Student: The target is a tetratricopeptide repeat protein from Nostoc sp.

Target sequence: MKQKPDDVVAYVRLAKLLSDQNKTEAALALFQQALKIEPSVQIYTDLGMWLLDIQKPEEAIAAFQEALRLNPGHQNAAQAFNKLQHNSHDR

Starting binder: SNLEAAISRASRTITKLETLTALTEIKASAAKRAIRKSGKATKKQRAALKKYKFLIRGLEKAVRKVERKRRRLQRALRRARRSQ

Co-folded model of the target and the binder:
């Protein structure tokens, strides 16, 4: 069973709806939850745009900077490396 | 004075956004050059270029949004000065 990207998209859509209702703190919490599930350039860019809409331009700059820092990323060779180290020690 | 400070903040925000746009364009150009050099884009290279293009579009929208706000503030300042 997979966590679906749909959950993340729904959190971002709900955040924008809550923001339209002036529930800014709840909206921010949903952006943060979306980033916990799947940090992505798309979510940080959406967050940056939303932070401009709520007149927080320095925080918007930080979100766009995070979008730029995010790589599509090396997945994680460290996990495979750790398994190799364990095998060599074990026998 | 409040209006002047808000206009200054908007101008600084625009400059920061334009700097990020330029940096992102540099990264996108580097990704394009790497693809041309290899003759075939890897999945990772295609994903990186797609992300940079998405971010550039978002930053350009952000600049336009802040420019519109700055123009509104500048008009308000002009009106306030004419009232004096």
């Amino acid at each position: 069973m997979k966590q679906k990207p749909d959950d993340v998209v729904a959190y971002v859509r709900l955040a924008k709806l809550l923001s339209d209702q002036n529930k800014t703190e709840a909206a921010l919490a949903l952006f943060q939850q979306a980033l916990k599930i799947e940090p992505s350039v798309q979510i940080y860019t959406d967050l940056g745009m939303w932070l401009l809409d709520i007149q927080k331009p320095e925080e918007a700059i930080a979100a766009f900077q995070e979008a730029l820092r995010l790589n599509p990323g090396h997945q994680n060779a460290a996990q495979a490396f750790n398994k190799l180290q364990h095998n060599s020690h074990d026998r | 004075s409040n209006l002047e400070a808000a206009i200054s903040r908007a101008s600084r925000t625009i400059t920061k956004l334009e700097t990020l746009t330029a940096l992102t364009e540099i990264k996108a150009s580097a990704a394009k050059r790497a693809i041309r050099k290899s003759g075939k884009a890897t999945k990772k290279q295609r994903a990186a270029l797609k992300k940079y293009k998405f971010l550039i579009r978002g930053l350009e929208k952000a600049v336009r949004k802040v420019e519109r706000k700055r123009r509104r503030l500048q008009r308000a300042l002009r009106r306030a000065r004419r009232s004096q």

Tutor: All structures and binding outcomes here come from a model, and none is a measurement.

Student: In the binder's first helix, Lys27 rests against target Leu68. Which way does p.Lys27Glu move binding?

Tutor: Upward, by prediction, so this design becomes the incumbent, our best so far. Glu27 touches target Ala77 and hydrogen-bonds to its backbone, while binder Leu23 gains target Ala80. A carboxylate can accept backbone hydrogen bonds, which may explain its advantage.

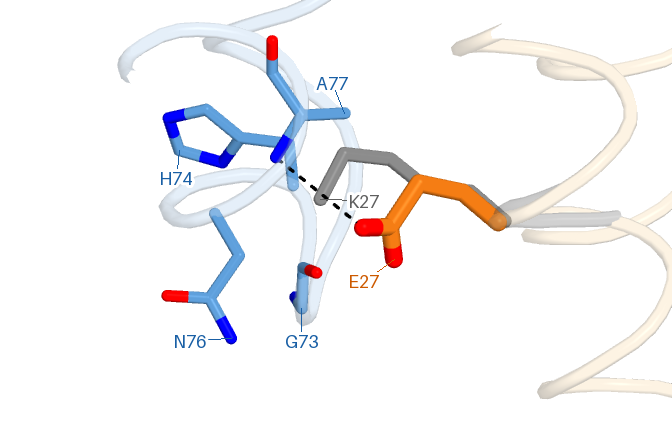
The p.Lys27Glu site near target His74, Asn76 and Ala77, old binder overlaid on the new pose, with the old side chain gray, the new orange and target residues blue. Each close-up shows one of several predicted models, with close polar atoms joined by dashes; the text counts only contacts that most of the models share.

Student: Leu20, on the same helix, contacts target Phe64, Gln65 and Phe81. Is p.Leu20Ala worth pursuing?

Tutor: No, predicted binding is far worse. Ala20 keeps only Phe81, and binder Glu27 and Tyr52 lose their hydrogen bonds to the target backbone. A methyl group probably underfills this largely hydrophobic space.

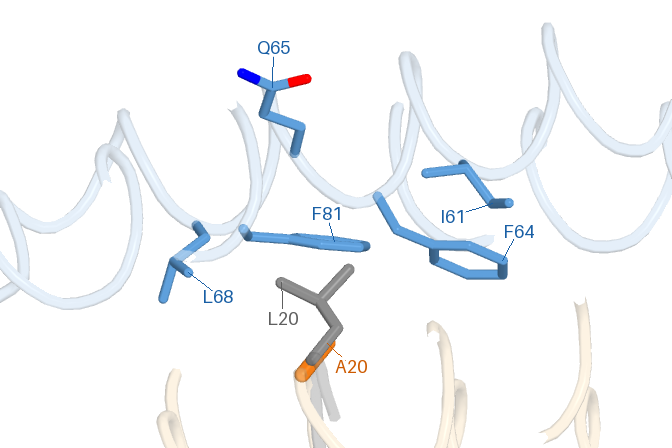
The p.Leu20Ala site with target Phe64, Gln65 and Phe81.

Student: Nearby Leu23 lies against target Ala77, Ala80 and Phe81. Would p.Leu20Ser with p.Leu23His help or hurt?

Tutor: The pair is predicted to hurt. Ser20 only grazes target Gln65, His23 keeps just Phe81, and Glu27 trades its hydrogen bond to target Ala77 for one to His74. Polar groups likely suit this greasy patch poorly, though their separate effects are unknown.

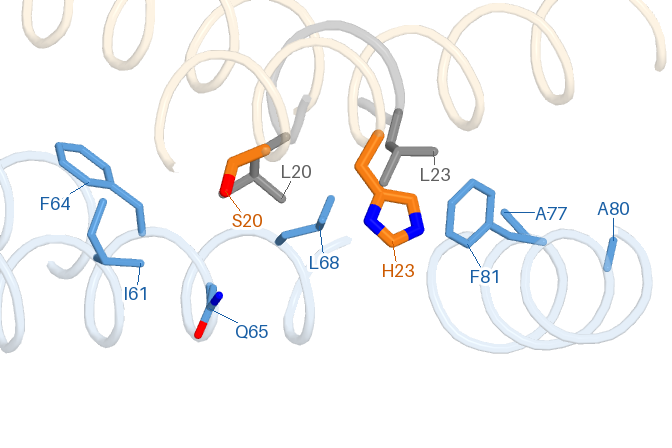
The p.Leu20Ser and p.Leu23His sites with target Gln65, Ala77, Ala80 and Phe81.

Student: In the second helix, Leu55 meets target Ala67 and Leu68. Would p.Leu55Tyr be preferred over the incumbent?

Tutor: No, the incumbent is expected to bind far better. Tyr55 keeps both partners and hydrogen-bonds to target Phe64's backbone, but the first helix loses contacts, including Lys16's salt bridge to target Glu58. The ring may wedge that helix away.

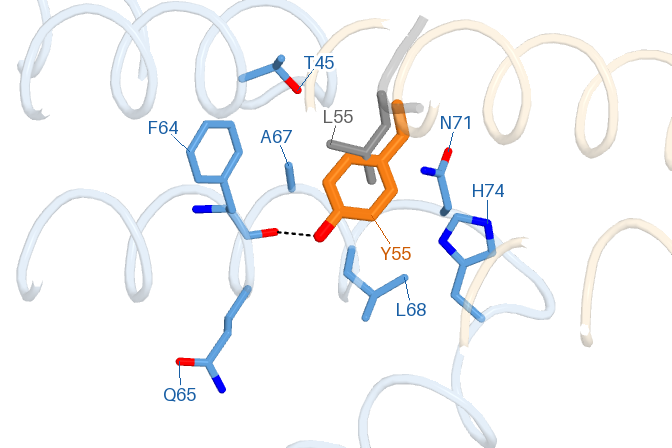
The p.Leu55Tyr site with target Phe64, Ala67 and Leu68.

Student: Back to Leu20, against target Phe64, Gln65 and Phe81. What direction does p.Leu20Met take?

Tutor: Predicted binding deteriorates sharply. Met20 keeps all three and adds target Ile61, so the contacts don't explain it. Perhaps leucine's branched shape fits better than a flexible chain.

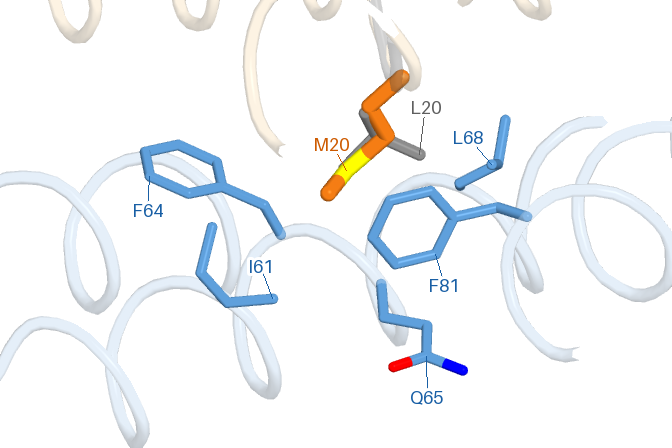
The p.Leu20Met site with target Ile61, Phe64, Gln65 and Phe81.

Student: Is p.Leu20Phe, replacing that same leucine, worth pursuing?

Tutor: No, it is modelled to bind far worse. Phe20 swaps target Phe81 for Leu68, and the binder loses contacts with target Ala80 and Pro72. With smaller, flexible and aromatic replacements all losing, the site seems to select for leucine's shape.

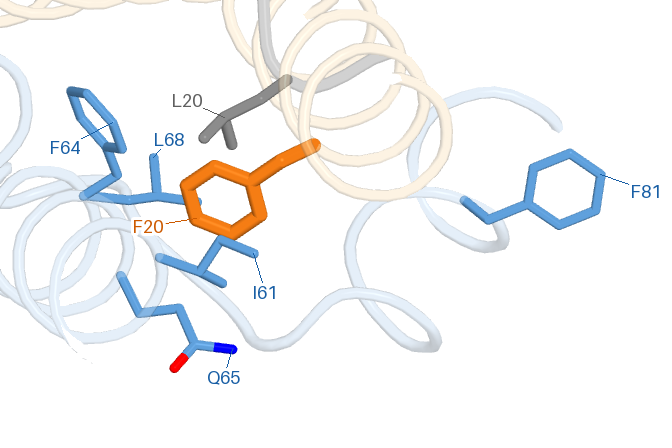
The p.Leu20Phe site with target Phe64, Leu68 and Phe81.

Student: In the second helix, Tyr52 touches target Asn71 and hydrogen-bonds to Pro72's backbone, while Ala62 meets target Phe64. Do p.Tyr52Asn and p.Ala62Leu together help or hurt?

Tutor: They hurt badly in the prediction, which yields no reliable placement of the binder. Losing tyrosine's reach or crowding position 62 could be responsible.

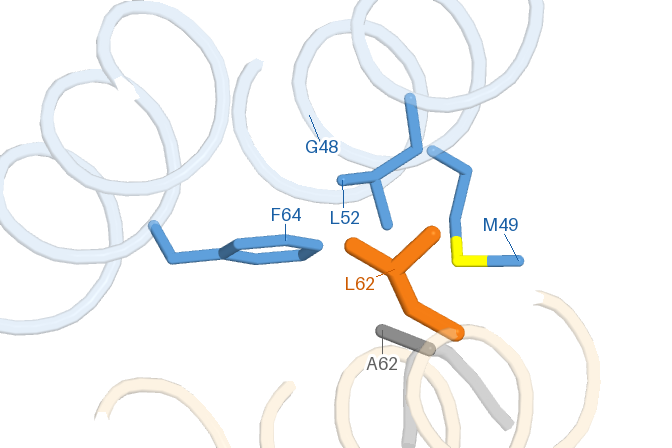
The p.Ala62Leu site, overlaid on the earlier design's pose, with target Met49, Leu52 and Phe64.

Student: Lys32, in the first helix, has no stable target contact; Lys51, in the second, touches target Val41. Would p.Lys32Arg with p.Lys51Gly be preferred?

Tutor: Yes, predicted binding is better, and the new incumbent carries both alongside Glu27. Arg32 still makes no lasting contact, and Gly51 only brushes target Val41 and Asn71. Binder Ala48 gains a backbone hydrogen bond to Asn71, and Tyr52 gains target Leu68 but loses its Pro72 bond. Removing lysine may let the helix settle, but neither mutation can be credited alone.

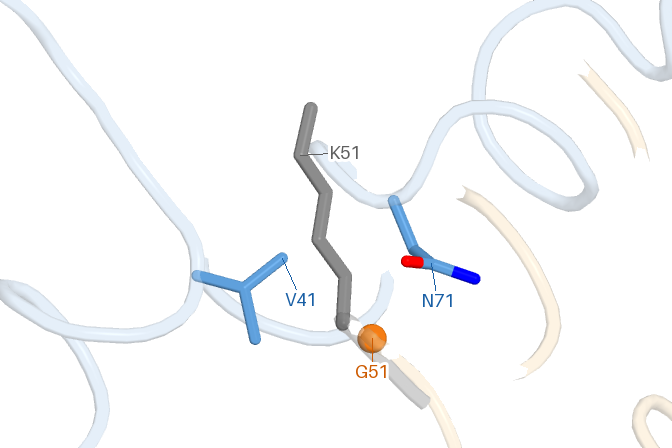
The p.Lys51Gly site with target Val41 and Asn71.

Student: Ala62 sits against target Phe64. Which way does binding go with p.Ala62Trp?

Tutor: Steeply downward in the model, with no dependable bound arrangement. Tryptophan is probably too bulky for a spot where the helix runs close to the target.

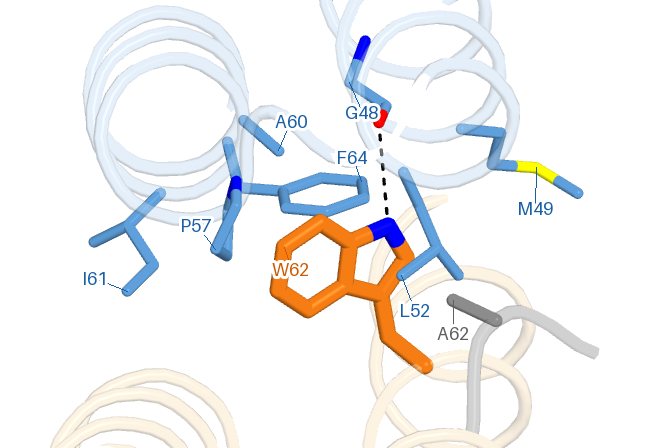
The p.Ala62Trp site with target Met49, Leu52, Ile61 and Phe64.

Student: Leu59, one turn away, also contacts target Phe64. Is p.Leu59Ala worth pursuing?

Tutor: No, it is predicted to bind worse. Ala59 hardly reaches Phe64, and Leu20 loses target Gln65. Leucine's length seems necessary to cover the aromatic ring.

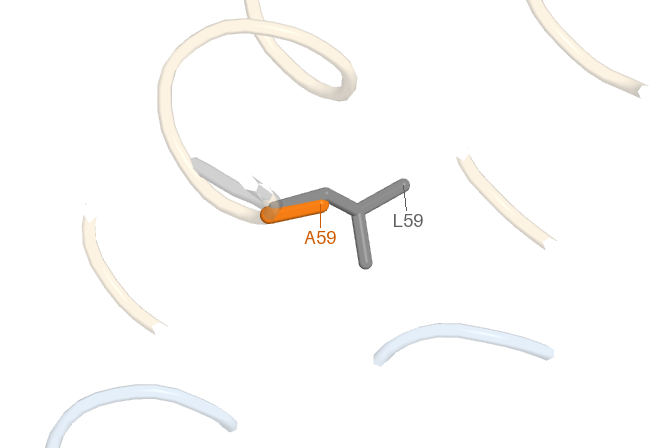
The p.Leu59Ala site, old binder overlaid on the new pose, with no target residue close enough to draw.

Student: Lys44, in the second helix, just grazes target Pro72. Would p.Lys44Leu help or hurt?

Tutor: Neither, really: predicted binding is about the same, so Lys44 stays. Leu44 lies more fully against Pro72, but this peripheral contact apparently adds little.

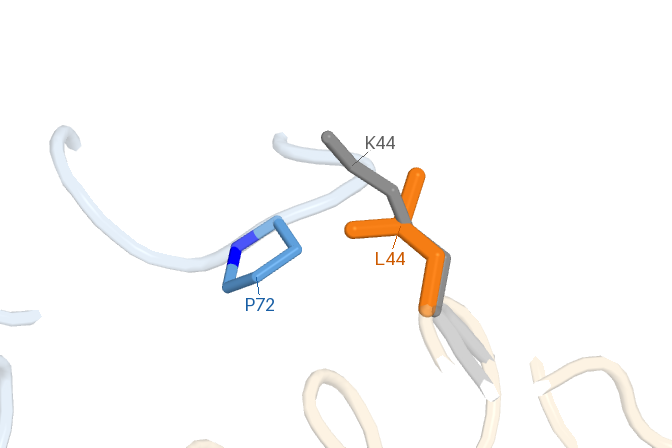
The p.Lys44Leu site with target Pro72, old binder overlaid on the new pose.

Student: Ala48 touches target Pro72 and hydrogen-bonds through its backbone to Asn71. Would p.Ala48Leu be preferred?

Tutor: No, the incumbent is computed to bind better. Leu48 touches Asn71 but loses the hydrogen bond and Pro72. Its bulk may hold the helix off this target loop.

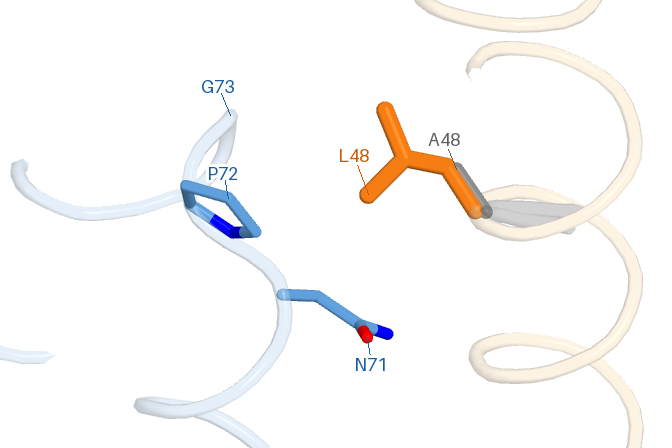
The p.Ala48Leu site with target Asn71 and Pro72, old binder overlaid on the new pose.

Student: Thr15, in the first helix, has no consistent target partner. Does p.Thr15Ile shift binding either way?

Tutor: No real change is predicted, and Thr15 stays. Ile15 finds no partner either, so its added hydrophobicity presumably goes unused.

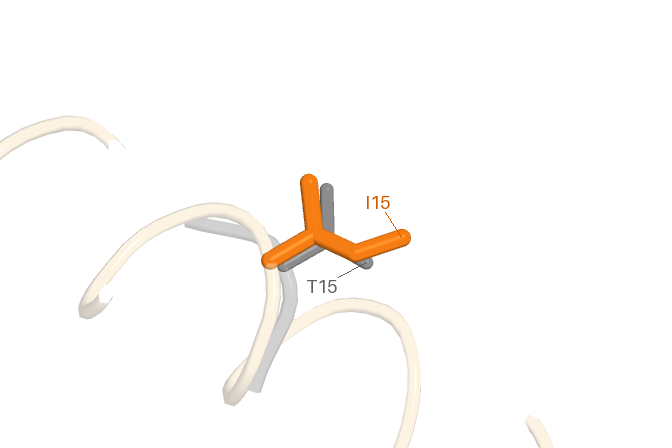
The p.Thr15Ile site, with no target residue close enough to draw.

Student: Glu27 now rests on target His74, and Gly51 skims target Val41 and Asn71. Is restoring both lysines, p.Glu27Lys with p.Gly51Lys, worth pursuing?

Tutor: No, predicted binding is far worse. Lys27 returns to target Leu68, and Lys51 touches target Val41 and hydrogen-bonds to the backbone of Leu68 and Leu70. However, binder Ala48 and Tyr52 both lose target Asn71. Arg32 remains, so it seems insufficient by itself, but the two reversals can't be separated.

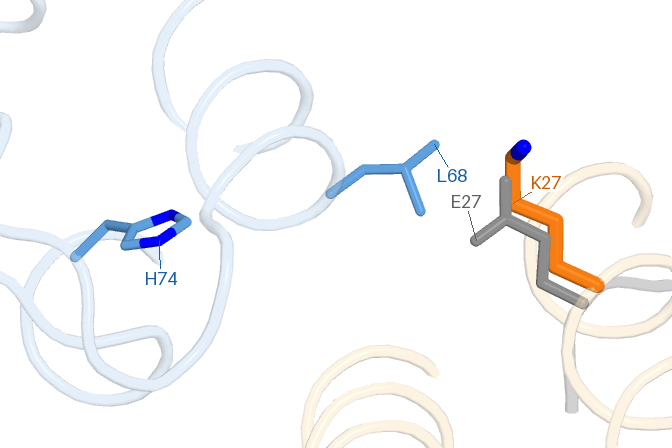
The p.Glu27Lys site with target Leu68 and His74.

Student: Again Ala48, with its target Pro72 contact and backbone bond to Asn71: does p.Ala48Gly help or hurt?

Tutor: It is predicted to help, and Gly48 joins the incumbent. The hydrogen bond survives while the Pro72 contact goes. Given the leucine result, less bulk may ease the approach to the loop, though the contacts alone don't establish that.

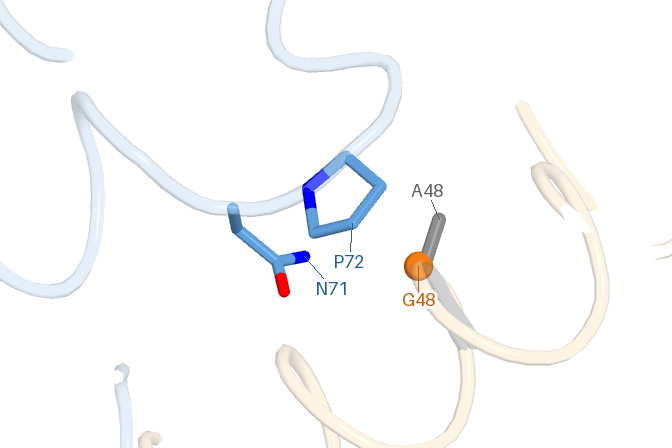
The p.Ala48Gly site with target Asn71 and Pro72, old binder overlaid on the new pose.

Student: Leu17, in the first helix, contacts target Ile61 and Phe64. Would p.Leu17Ala be preferred?

Tutor: No, the model strongly favors the incumbent. Ala17 keeps only Ile61 and the binder shifts, gaining some contacts but losing Thr13's with target Pro57 and Lys16's salt bridge to target Glu58. Leu17 likely anchors this end of the helix.

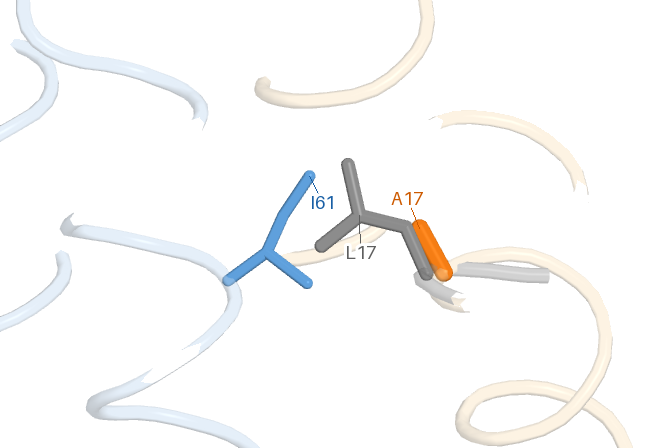
The p.Leu17Ala site with target Ile61, old binder overlaid on the new pose.

Student: Phe54, in the second helix, lies on target Gln42 and Thr45. Which way does p.Phe54Met go?

Tutor: Predicted binding declines. Met54 trades Thr45 for target Val41, and distant Glu27 loses its backbone hydrogen bonds to target Gln75 and Asn76. A flat ring may seat the binder more steadily.

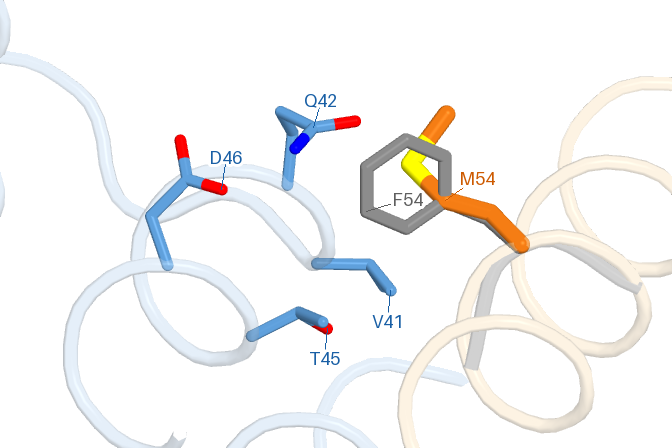
The p.Phe54Met site with target Val41, Gln42 and Thr45.

Student: Tyr52 now touches target Leu68 and Asn71 and hydrogen-bonds to His74's backbone. Is p.Tyr52Arg worth pursuing together with p.Phe54Tyr, at the ring on target Gln42 and Thr45?

Tutor: No, the pair is expected to bind worse. Arg52 loses Leu68 and bonds to target Pro72's backbone instead. Tyr54 keeps its partners and adds a hydrogen bond to target Asp46, while Thr13 and Lys16 lose contacts. The new polar bonds may not repay the lost packing, but either mutation could be responsible.

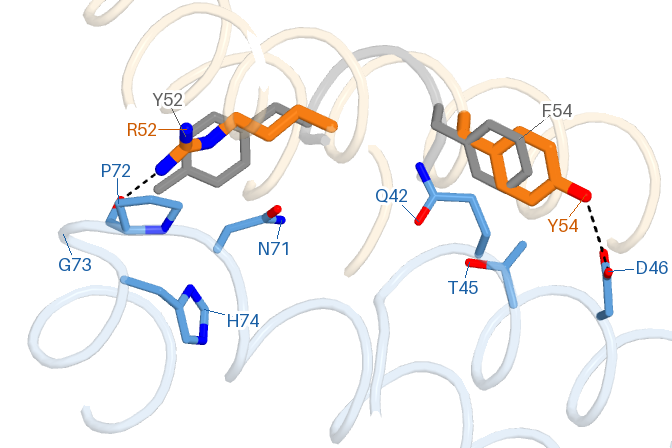
The p.Tyr52Arg and p.Phe54Tyr sites with target Gln42, Thr45, Asp46, Asn71, Pro72 and His74.

Student: Which design is best overall?

Tutor: The one combining p.Lys27Glu, p.Lys32Arg, p.Ala48Gly and p.Lys51Gly, predicted to bind far better than the start, with a confidently modelled interface.

Final binder: SNLEAAISRASRTITKLETLTALTEIEASAARRAIRKSGKATKKQRAGLKGYKFLIRGLEKAVRKVERKRRRLQRALRRARRSQ

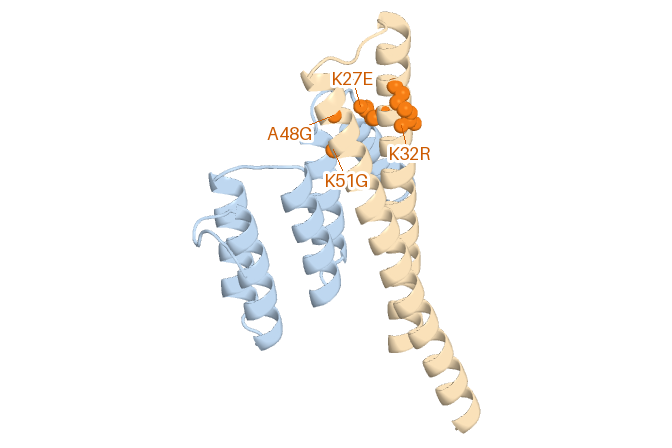
The whole final complex, with the target pale blue, the binder pale orange and side chains that differ from the start as orange spheres.

Student: What does this target want from a binder?

Tutor: The predictions favor leucines at binder positions 17, 20, 55 and 59, covering target Ile61, Phe64, Leu68 and Phe81, with a small alanine at 62. Around the target loop from Asn71 to Asn76, they favor Glu27 for backbone hydrogen bonds and glycine at 48 and probably 51, although Gly51 never appears as a lone mutation. Phe54 is preferred over methionine against target Gln42 and Thr45. Leu23 and Tyr52 look worth keeping, though both change only in pairs, and the salt bridges from Lys16 and Lys65 to target Glu58 and Asp53 go untested directly.

The predictions disfavor shrinking or reshaping the core leucines and adding bulk at 48, 55 or 62, while extra hydrophobicity at 15 or 44 brings no apparent gain. A new local contact is a poor guide, since several designs gain one yet are predicted to bind worse.